Designing a minibinder for a blue copper domain

How can a helical binder grip a surface made mostly of loops? This site, on a blue (type 1) copper domain-containing protein from a Flavobacteriaceae bacterium, mixes prolines, aromatic rings and aliphatic side chains with acids and small polar groups. A partner has to cover the greasy patches without stranding polar atoms away from water. Every structure and binding effect described here is a computed prediction, untested by experiment.

Target sequence: MKYKVLLLILAVIAISCENDSTSDLTPETPTTPGGTSYNLGWSQSGDSIDQQLTIEVGDTVTWTWGSGTHNLEQIGDISEPGFAEGYFSSGHVYSHTFTTVGAHDYLCSPHPNTMYGTITVTE

Starting binder, 94 residues: RYRFSNERAEKFWEKNEKEFKKFLKEIREFKKKKKKKKKGGKKKSKKESELKEIAEAFYESLKEYLDYLEKNNGDKRRMEAIKEALEEIEEFLA

A model of the two together, with the target as the first chain:
Amino acid sequence: MKYKVLLLILAVIAISCENDSTSDLTPETPTTPGGTSYNLGWSQSGDSIDQQLTIEVGDTVTWTWGSGTHNLEQIGDISEPGFAEGYFSSGHVYSHTFTTVGAHDYLCSPHPNTMYGTITVTE
Amino acid sequence: RYRFSNERAEKFWEKNEKEFKKFLKEIREFKKKKKKKKKGGKKKSKKESELKEIAEAFYESLKEYLDYLEKNNGDKRRMEAIKEALEEIEEFLA
Repeated sequence: MKYKVLLLILAVIAISCENDSTSDLTPETPTTPGGTSYNLGWSQSGDSIDQQLTIEVGDTVTWTWGSGTHNLEQIGDISEPGFAEGYFSSGHVYSHTFTTVGAHDYLCSPHPNTMYGTITVTE
Repeated sequence: RYRFSNERAEKFWEKNEKEFKKFLKEIREFKKKKKKKKKGGKKKSKKESELKEIAEAFYESLKEYLDYLEKNNGDKRRMEAIKEALEEIEEFLA
């Protein structure tokens, strides 16, 4: 199927998809056209106090939940479509690819003093 | 003005109070369902434990925000709304 081949091309720059779980994918080079990926934690363990990251439009940020139950809420003046996540527990993974230039403030709504940050998007 | 945490909490309540109100609705609906399902044995569900964990976190952050408003001559209507919310959360946690 052309779509699946297209996905493989993008993901050989990334991954395989499909019903047949082939485990021979080995991403060797930056294979995602369009951006760089960044990883952050999301918990009250101290890793989420004042997160600061500068990225470019098209880059992706991934948060991995630690202990506790947390959401992620956009609180800045800039509206970034889809930049929000509901309440989840440890092990949850949320990714967002940013499309709007500016400073994107966010927090965990019940933990505003210990879980917050800013993703600064340039371009 | 100090503490970006207090300013961040204020920014949250001014702009995103909607998320807290959605949470309050969720605990109210949970209480209704629990009343209708009266069962022997008071075993807590995973959902109840998650809601209580979130409620405890909101309780602590609202207390901090209320203290901030009191120290900074904050809006009295908002302070009263927060006090009412704290009482509702206390009842849920009890």

Each candidate is made from, and compared with, the baseline, the best design so far. All mutations are in the binder.

1. What does R8V do in helix 1, where the arginine lies against target L107 and Y116? Result: The mutation is computed to be strongly unfavorable, and no reliable binding mode emerges. Valine's shorter reach and poorer fit to a helix may both contribute.

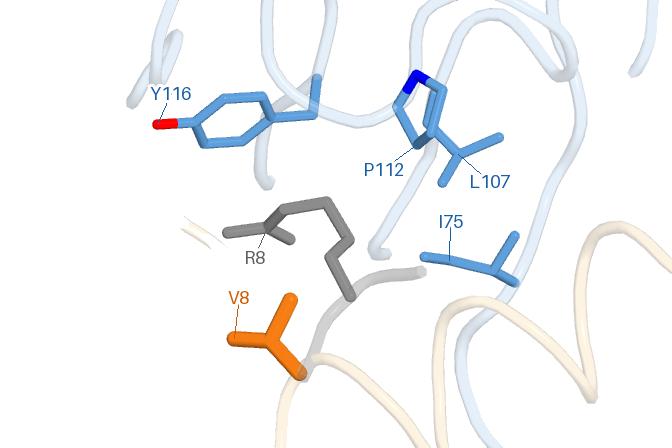
R8V overlaid on the baseline pose near target L107 and Y116, with the old side chain gray, the new one orange and target residues blue. The close-ups each come from a single predicted structure, whose polar contacts are dashed; only those that persist from model to model count as bonds in the text.

2. How do E53Y and I54E fare in helix 2? E53 hydrogen-bonds to target T69, including its backbone, and I54 rests on target T69 and Y87. Result: The pair is computed to be highly unfavorable, leaving the binder's placement uncertain. Losing hydrogen bonds and putting charge into a nonpolar contact could each be costly.

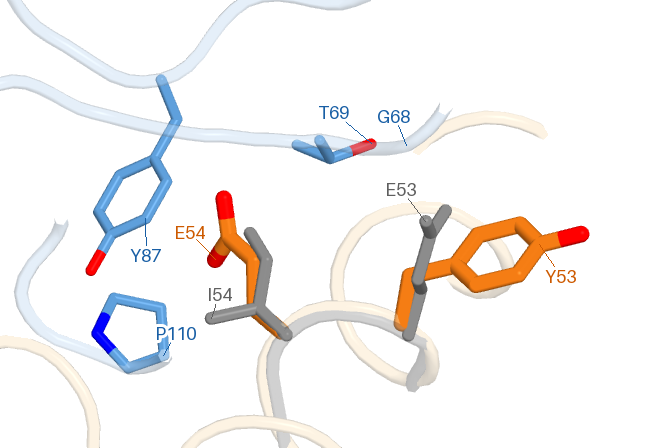
E53Y and I54E overlaid near target T69 and Y87.

3. What about E50R with I54K? E50 only grazes target T69 and S89, while I54 covers target T69 and Y87. Result: This too is computed to be strongly unfavorable, with no dependable complex. Position 54 may dislike either charge, though E50R could share the blame.

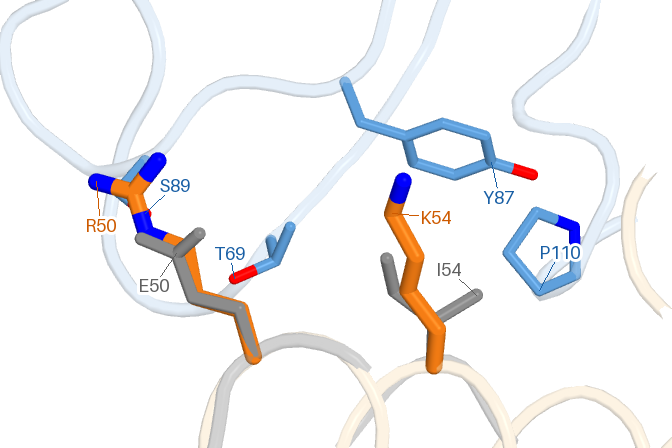
E50R and I54K overlaid near target T69, Y87 and S89.

4. What happens with E50M alone, at that same light contact with target T69 and S89? Result: The mutation is computed to be favorable and enters the baseline. Methionine settles against target T69, probably because a flexible, uncharged chain can cover the threonine's methyl group without the cost of stripping water from a carboxylate.

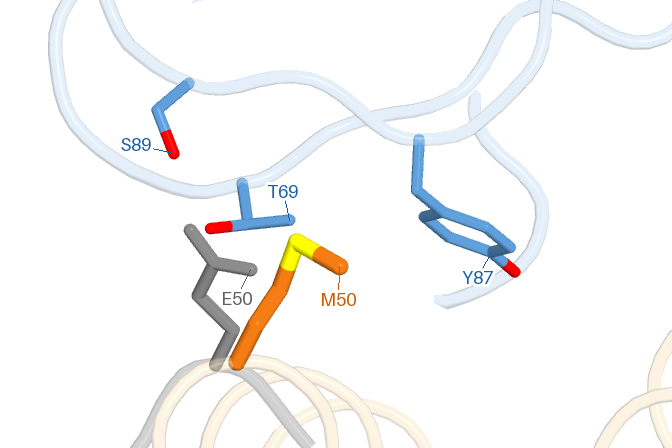
E50M with target T69, Y87 and S89.

5. How do F4Y, K15R and E19R combine? Loop residue F4 touches target N113. In helix 1, K15 leans on target I75, and E19 meets target S109 and the like-charged E73. Result: The set is computed to be unfavorable. R19 gains a salt bridge to target E73, and R19 and R15 hydrogen-bond to the backbone of target Q74 and I75, respectively. However, Y4 loosens from target N113 and binder E64 loses its hydrogen bond there, which may outweigh the gains.

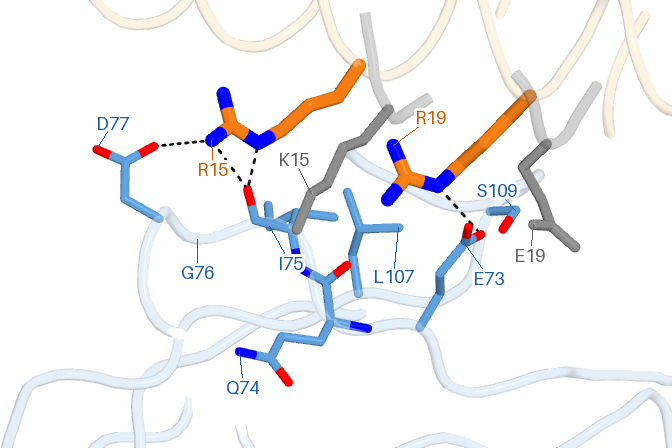
K15R and E19R with target E73, Q74 and I75.

6. What follows from R1Y, E19D and A57M? R1 brushes target N113, E19 adjoins target E73 and S109, and A57 in helix 2 sits on target P110 and H111. Result: The computed effect is very unfavorable. Y1 has no lasting contact, D19 hydrogen-bonds to target S109, and M57 reaches target T69. The binder moves, costing E53 its backbone hydrogen bond and I54 its contact at target T69. Methionine's bulk may displace these neighbors.

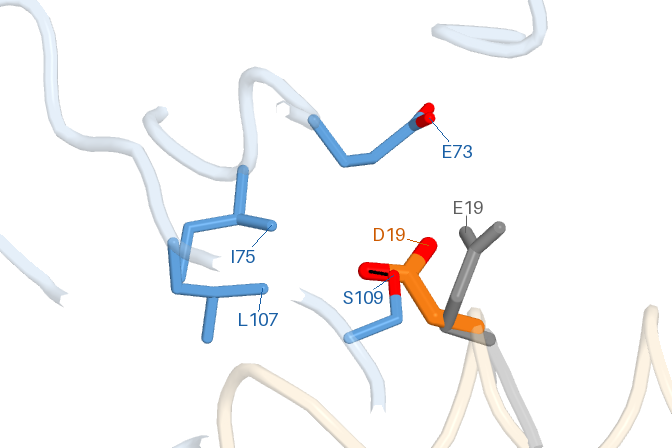
E19D with target E73 and S109, the old binder overlaid on the new pose.

7. What of R3T, F4T and I54W? R3 skims target N113, F4 lies against it, and I54 contacts target T69 and Y87. Result: Together they are computed to be strongly unfavorable, and no trustworthy arrangement is found. Tryptophan may be too large here, although the loop mutations cloud that reading.

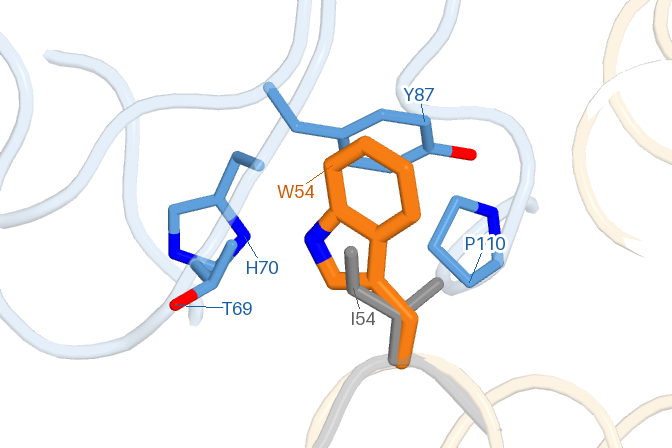
I54W overlaid near target T69, Y87 and P110.

8. What does reversing a charge with R8E do, where R8 now rests on target Y116? Result: The change is computed to be roughly neutral, and the baseline stays. E8 has no lasting target contact, but binder R3 takes over at target Y116, perhaps compensating. Arginine is thus dispensable in this background, so lost reach alone is unlikely to explain R8V.

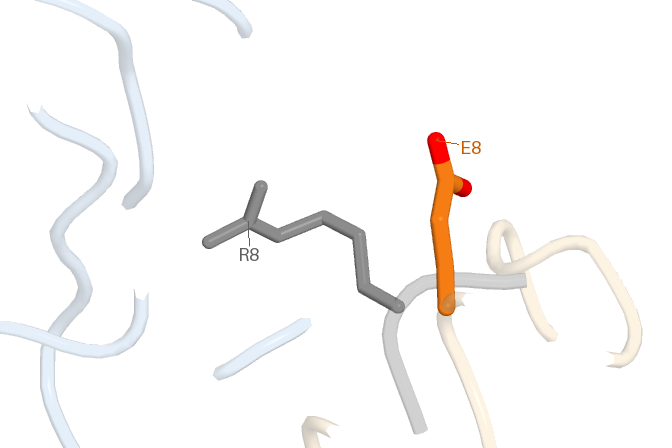
R8E, with no target residue close enough to be drawn.

9. How does F58A change things in helix 2, where the ring lies over target S109 and P110? Result: This single mutation is computed to be severely unfavorable, and the binder has no convincing placement. Aromatic rings stack well on proline, and a methyl group probably cannot replace that surface.

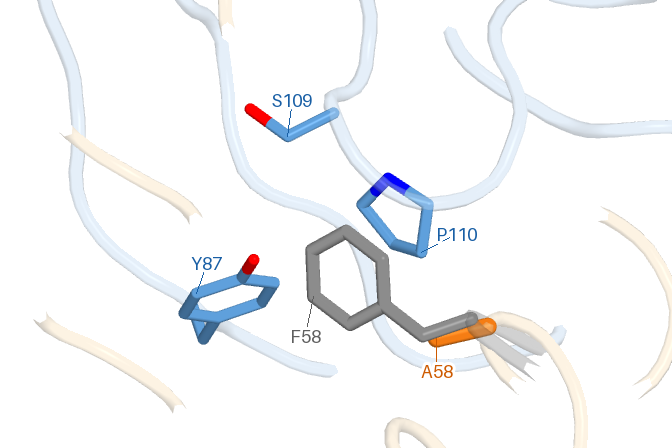
F58A overlaid near target S109 and P110.

10. How do R8K and E53Y fare, with R8 against target Y116 and E53 hydrogen-bonded to target T69? Result: The computed effect is unfavorable. K8 makes no steady contact, and Y53 lies against target G68 and T69 without the hydrogen bonds. Since R8E was tolerated, position 53 is the likelier cause.

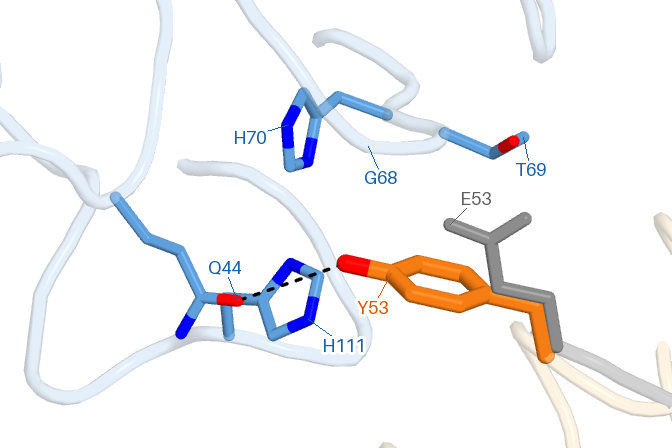
E53Y with target G68 and T69.

11. What do Y2F, N16I and E53D do together? Loop residue Y2 touches target I49, N16 in helix 1 grazes target E73, L107 and S109, and E53 bonds to target T69. Result: They are computed to be about neutral and are not kept. F2 loses contact, and D53 retains a hydrogen bond to target T69, though not to its backbone. I16 meets target L107, while binder E19 trades packing against target E73 for a hydrogen bond to target Y87. Gains and losses may cancel.

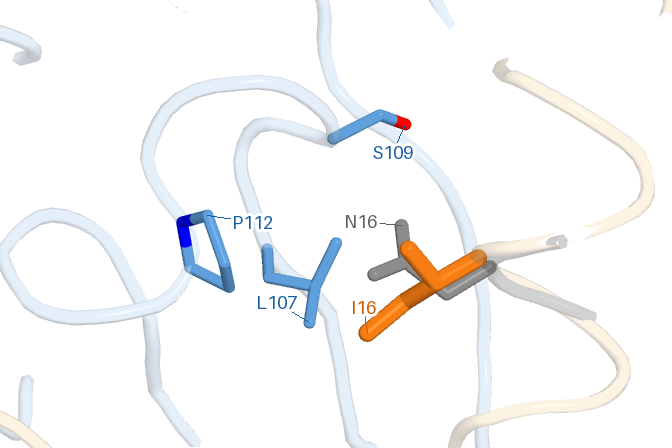
N16I with target L107 and S109, the old binder overlaid on the new pose.

12. What about the conservative pair E19D and I54L, the first beside target E73 and S109, the second on target T69 and Y87? Result: The pair is computed to be unfavorable, and the binder repositions. L54 keeps the same partners, and D19 hydrogen-bonds to target Y87 and S109 while staying near target E73. These contacts do not explain the decline.

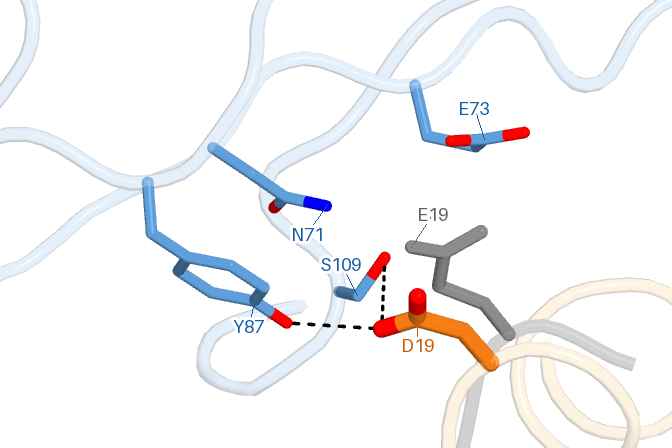
E19D with target E73, Y87 and S109.

13. How does K15E combine with F58L? K15 leans on target I75, and F58 covers target S109 and P110. Result: A large unfavorable effect is computed, with no reliable docking. Losing the ring would echo F58A, but a new acid near target E73 could also hurt.

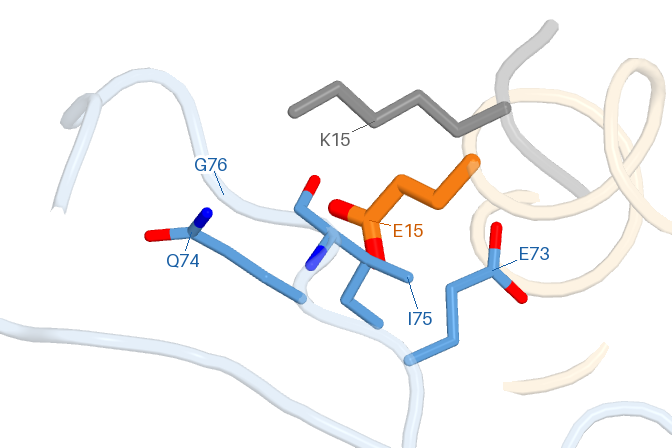
K15E overlaid near target E73 and I75.

14. What comes of S5A and E53K? Loop residue S5 brushes target N113, and E53 hydrogen-bonds to target T69. Result: This candidate is computed to be strongly unfavorable, and the binder sits differently. A5 skims target N113 and Y116, while K53 hardly meets target T69. Lysine's ammonium group cannot accept hydrogen bonds as a carboxylate does, a plausible cause.

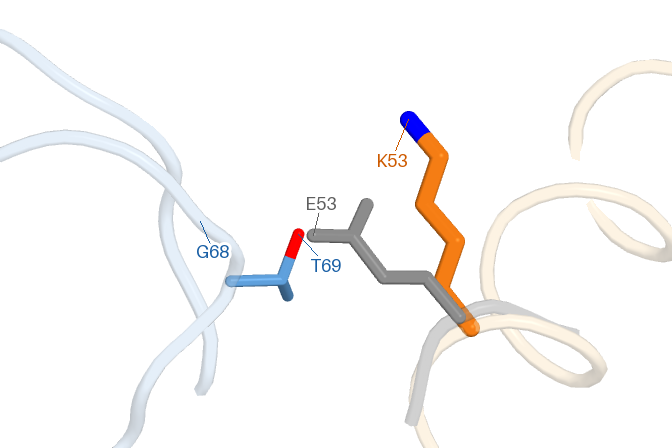
E53K with target G68 and T69.

15. What does E53A do alone at the same target T69 contact? Result: It is computed to be unfavorable. Alanine makes only a glancing contact and no hydrogen bonds. This isolates the glutamate's contribution, which probably includes both bonding and packing.

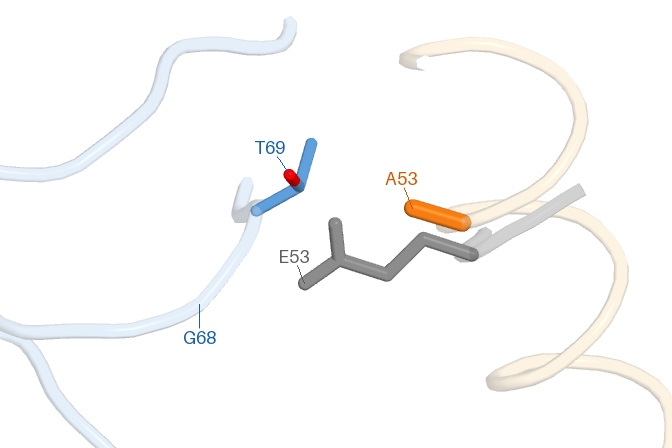
E53A with target G68 and T69.

16. How do A57G and E90K fare? A57 sits on target P110 and H111, while E90 in helix 3 has no regular target contact. Result: The pair is computed to be favorable, and both join the baseline. G57 only grazes those target residues, and K90 stays clear. The binder resettles, bringing M50 against target F88. Removing a methyl group may let helix 2 seat better, though E90K could contribute through overall charge.

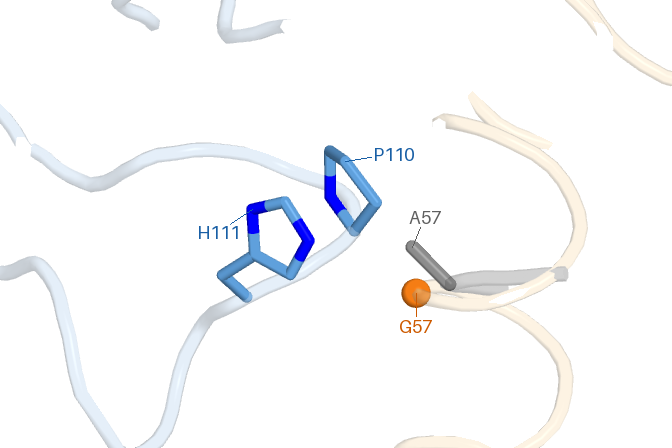
A57G with target P110 and H111.

17. What follows from R1Q, F12V and K46E? R1 and helix 2's K46 lack steady contacts, and F12 in helix 1 now only skims target L107 and S109. Result: The trio is computed to be favorable and is carried forward. The binder adjusts, and V12 nestles against target L107 and P112, while Q1 and E46 stay off the target. The compact valine may fit better, but its effect is not isolated.

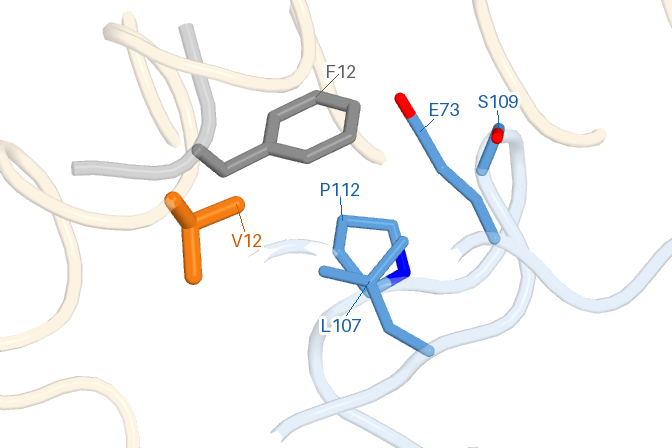
F12V with target L107, S109 and P112.

18. What of E53D with S61T? E53 bonds to target T69, while S61 in helix 2 hydrogen-bonds to the backbone of target P110 and touches target P112. Result: The computed effect is unfavorable. T61 preserves both contacts, but D53 loses the backbone bond, and as the binder moves, M50 leaves target Y87. E53D appeared in a neutral candidate earlier, so the extra methyl at 61 or the changed background may matter.

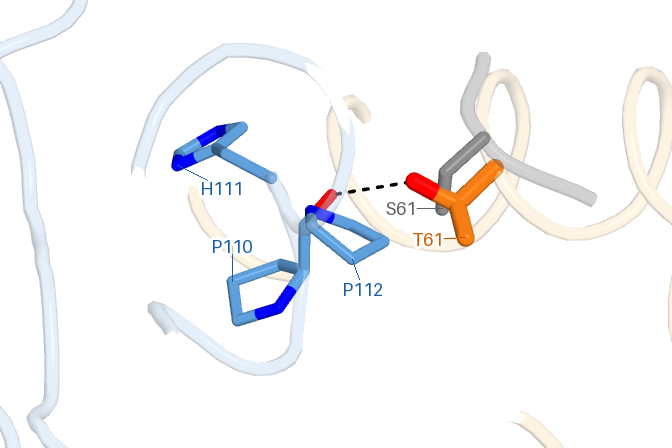
S61T with target P110, H111 and P112.

19. How do Y2F, R8Y and I54D combine? Y2 has no steady contact. R8 now hydrogen-bonds to target N113 and the backbone of target P112 while lying on target Y116, and I54 covers target T69, Y87 and P110. Result: They are computed to be highly unfavorable, with no credible binding mode. Charge at 54 is again suspect, as is losing the arginine's bonds.

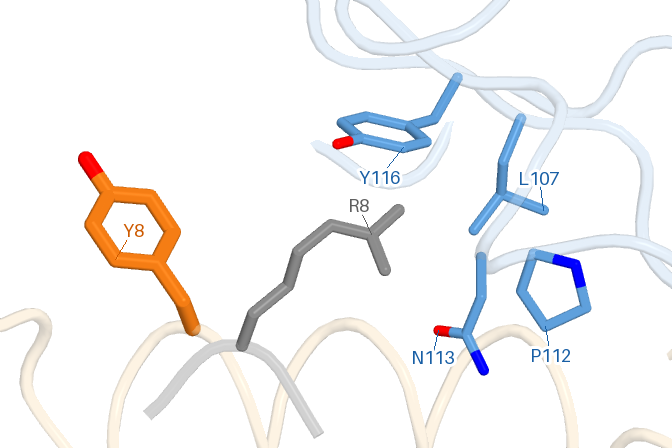
R8Y overlaid near target P112, N113 and Y116.

The best design is candidate 17, carrying R1Q, F12V, K46E, E50M, A57G and E90K. It is computed to be much more favorable than the start, with a confidently predicted interface.

Final binder: QYRFSNERAEKVWEKNEKEFKKFLKEIREFKKKKKKKKKGGKKKSEKESMLKEIAEGFYESLKEYLDYLEKNNGDKRRMEAIKEALEEIKEFLA

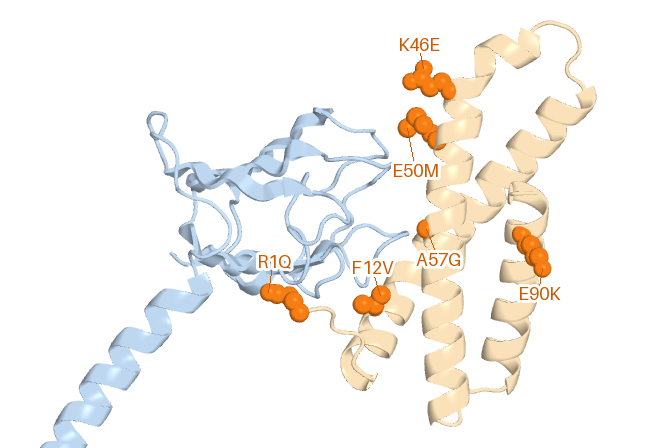
The final complex, target pale blue and binder pale orange, with side chains that differ from the start as orange spheres.

What does this target want? The predictions favor a largely nonpolar face on binder helix 2: methionine at 50 against target T69, Y87 and F88, isoleucine at 54 beside it, and phenylalanine at 58 over target S109 and P110. Polar contacts flank these, from E53 to target T69, S61 to the backbone of target P110, and E64 to target N113. Single mutations support M50, E53 and F58 directly. The case for I54, and for small residues at 57 and 12, rests on combinations.

In the final model, binder helix 1 adds V12 against target L107 and P112, a K11 salt bridge to target D105, K15 against target I75, and N16 hydrogen bonds to target S109. R8 reaches target P112, N113 and Y116, though its importance seems to depend on the background.

The predictions argue against charge or great bulk at binder position 54, a large residue at 57, valine at 8, and losing the ring at 58 or the carboxylate at 53. They also favor judging the whole interface, since a new salt bridge or hydrogen bond can accompany a poorer design.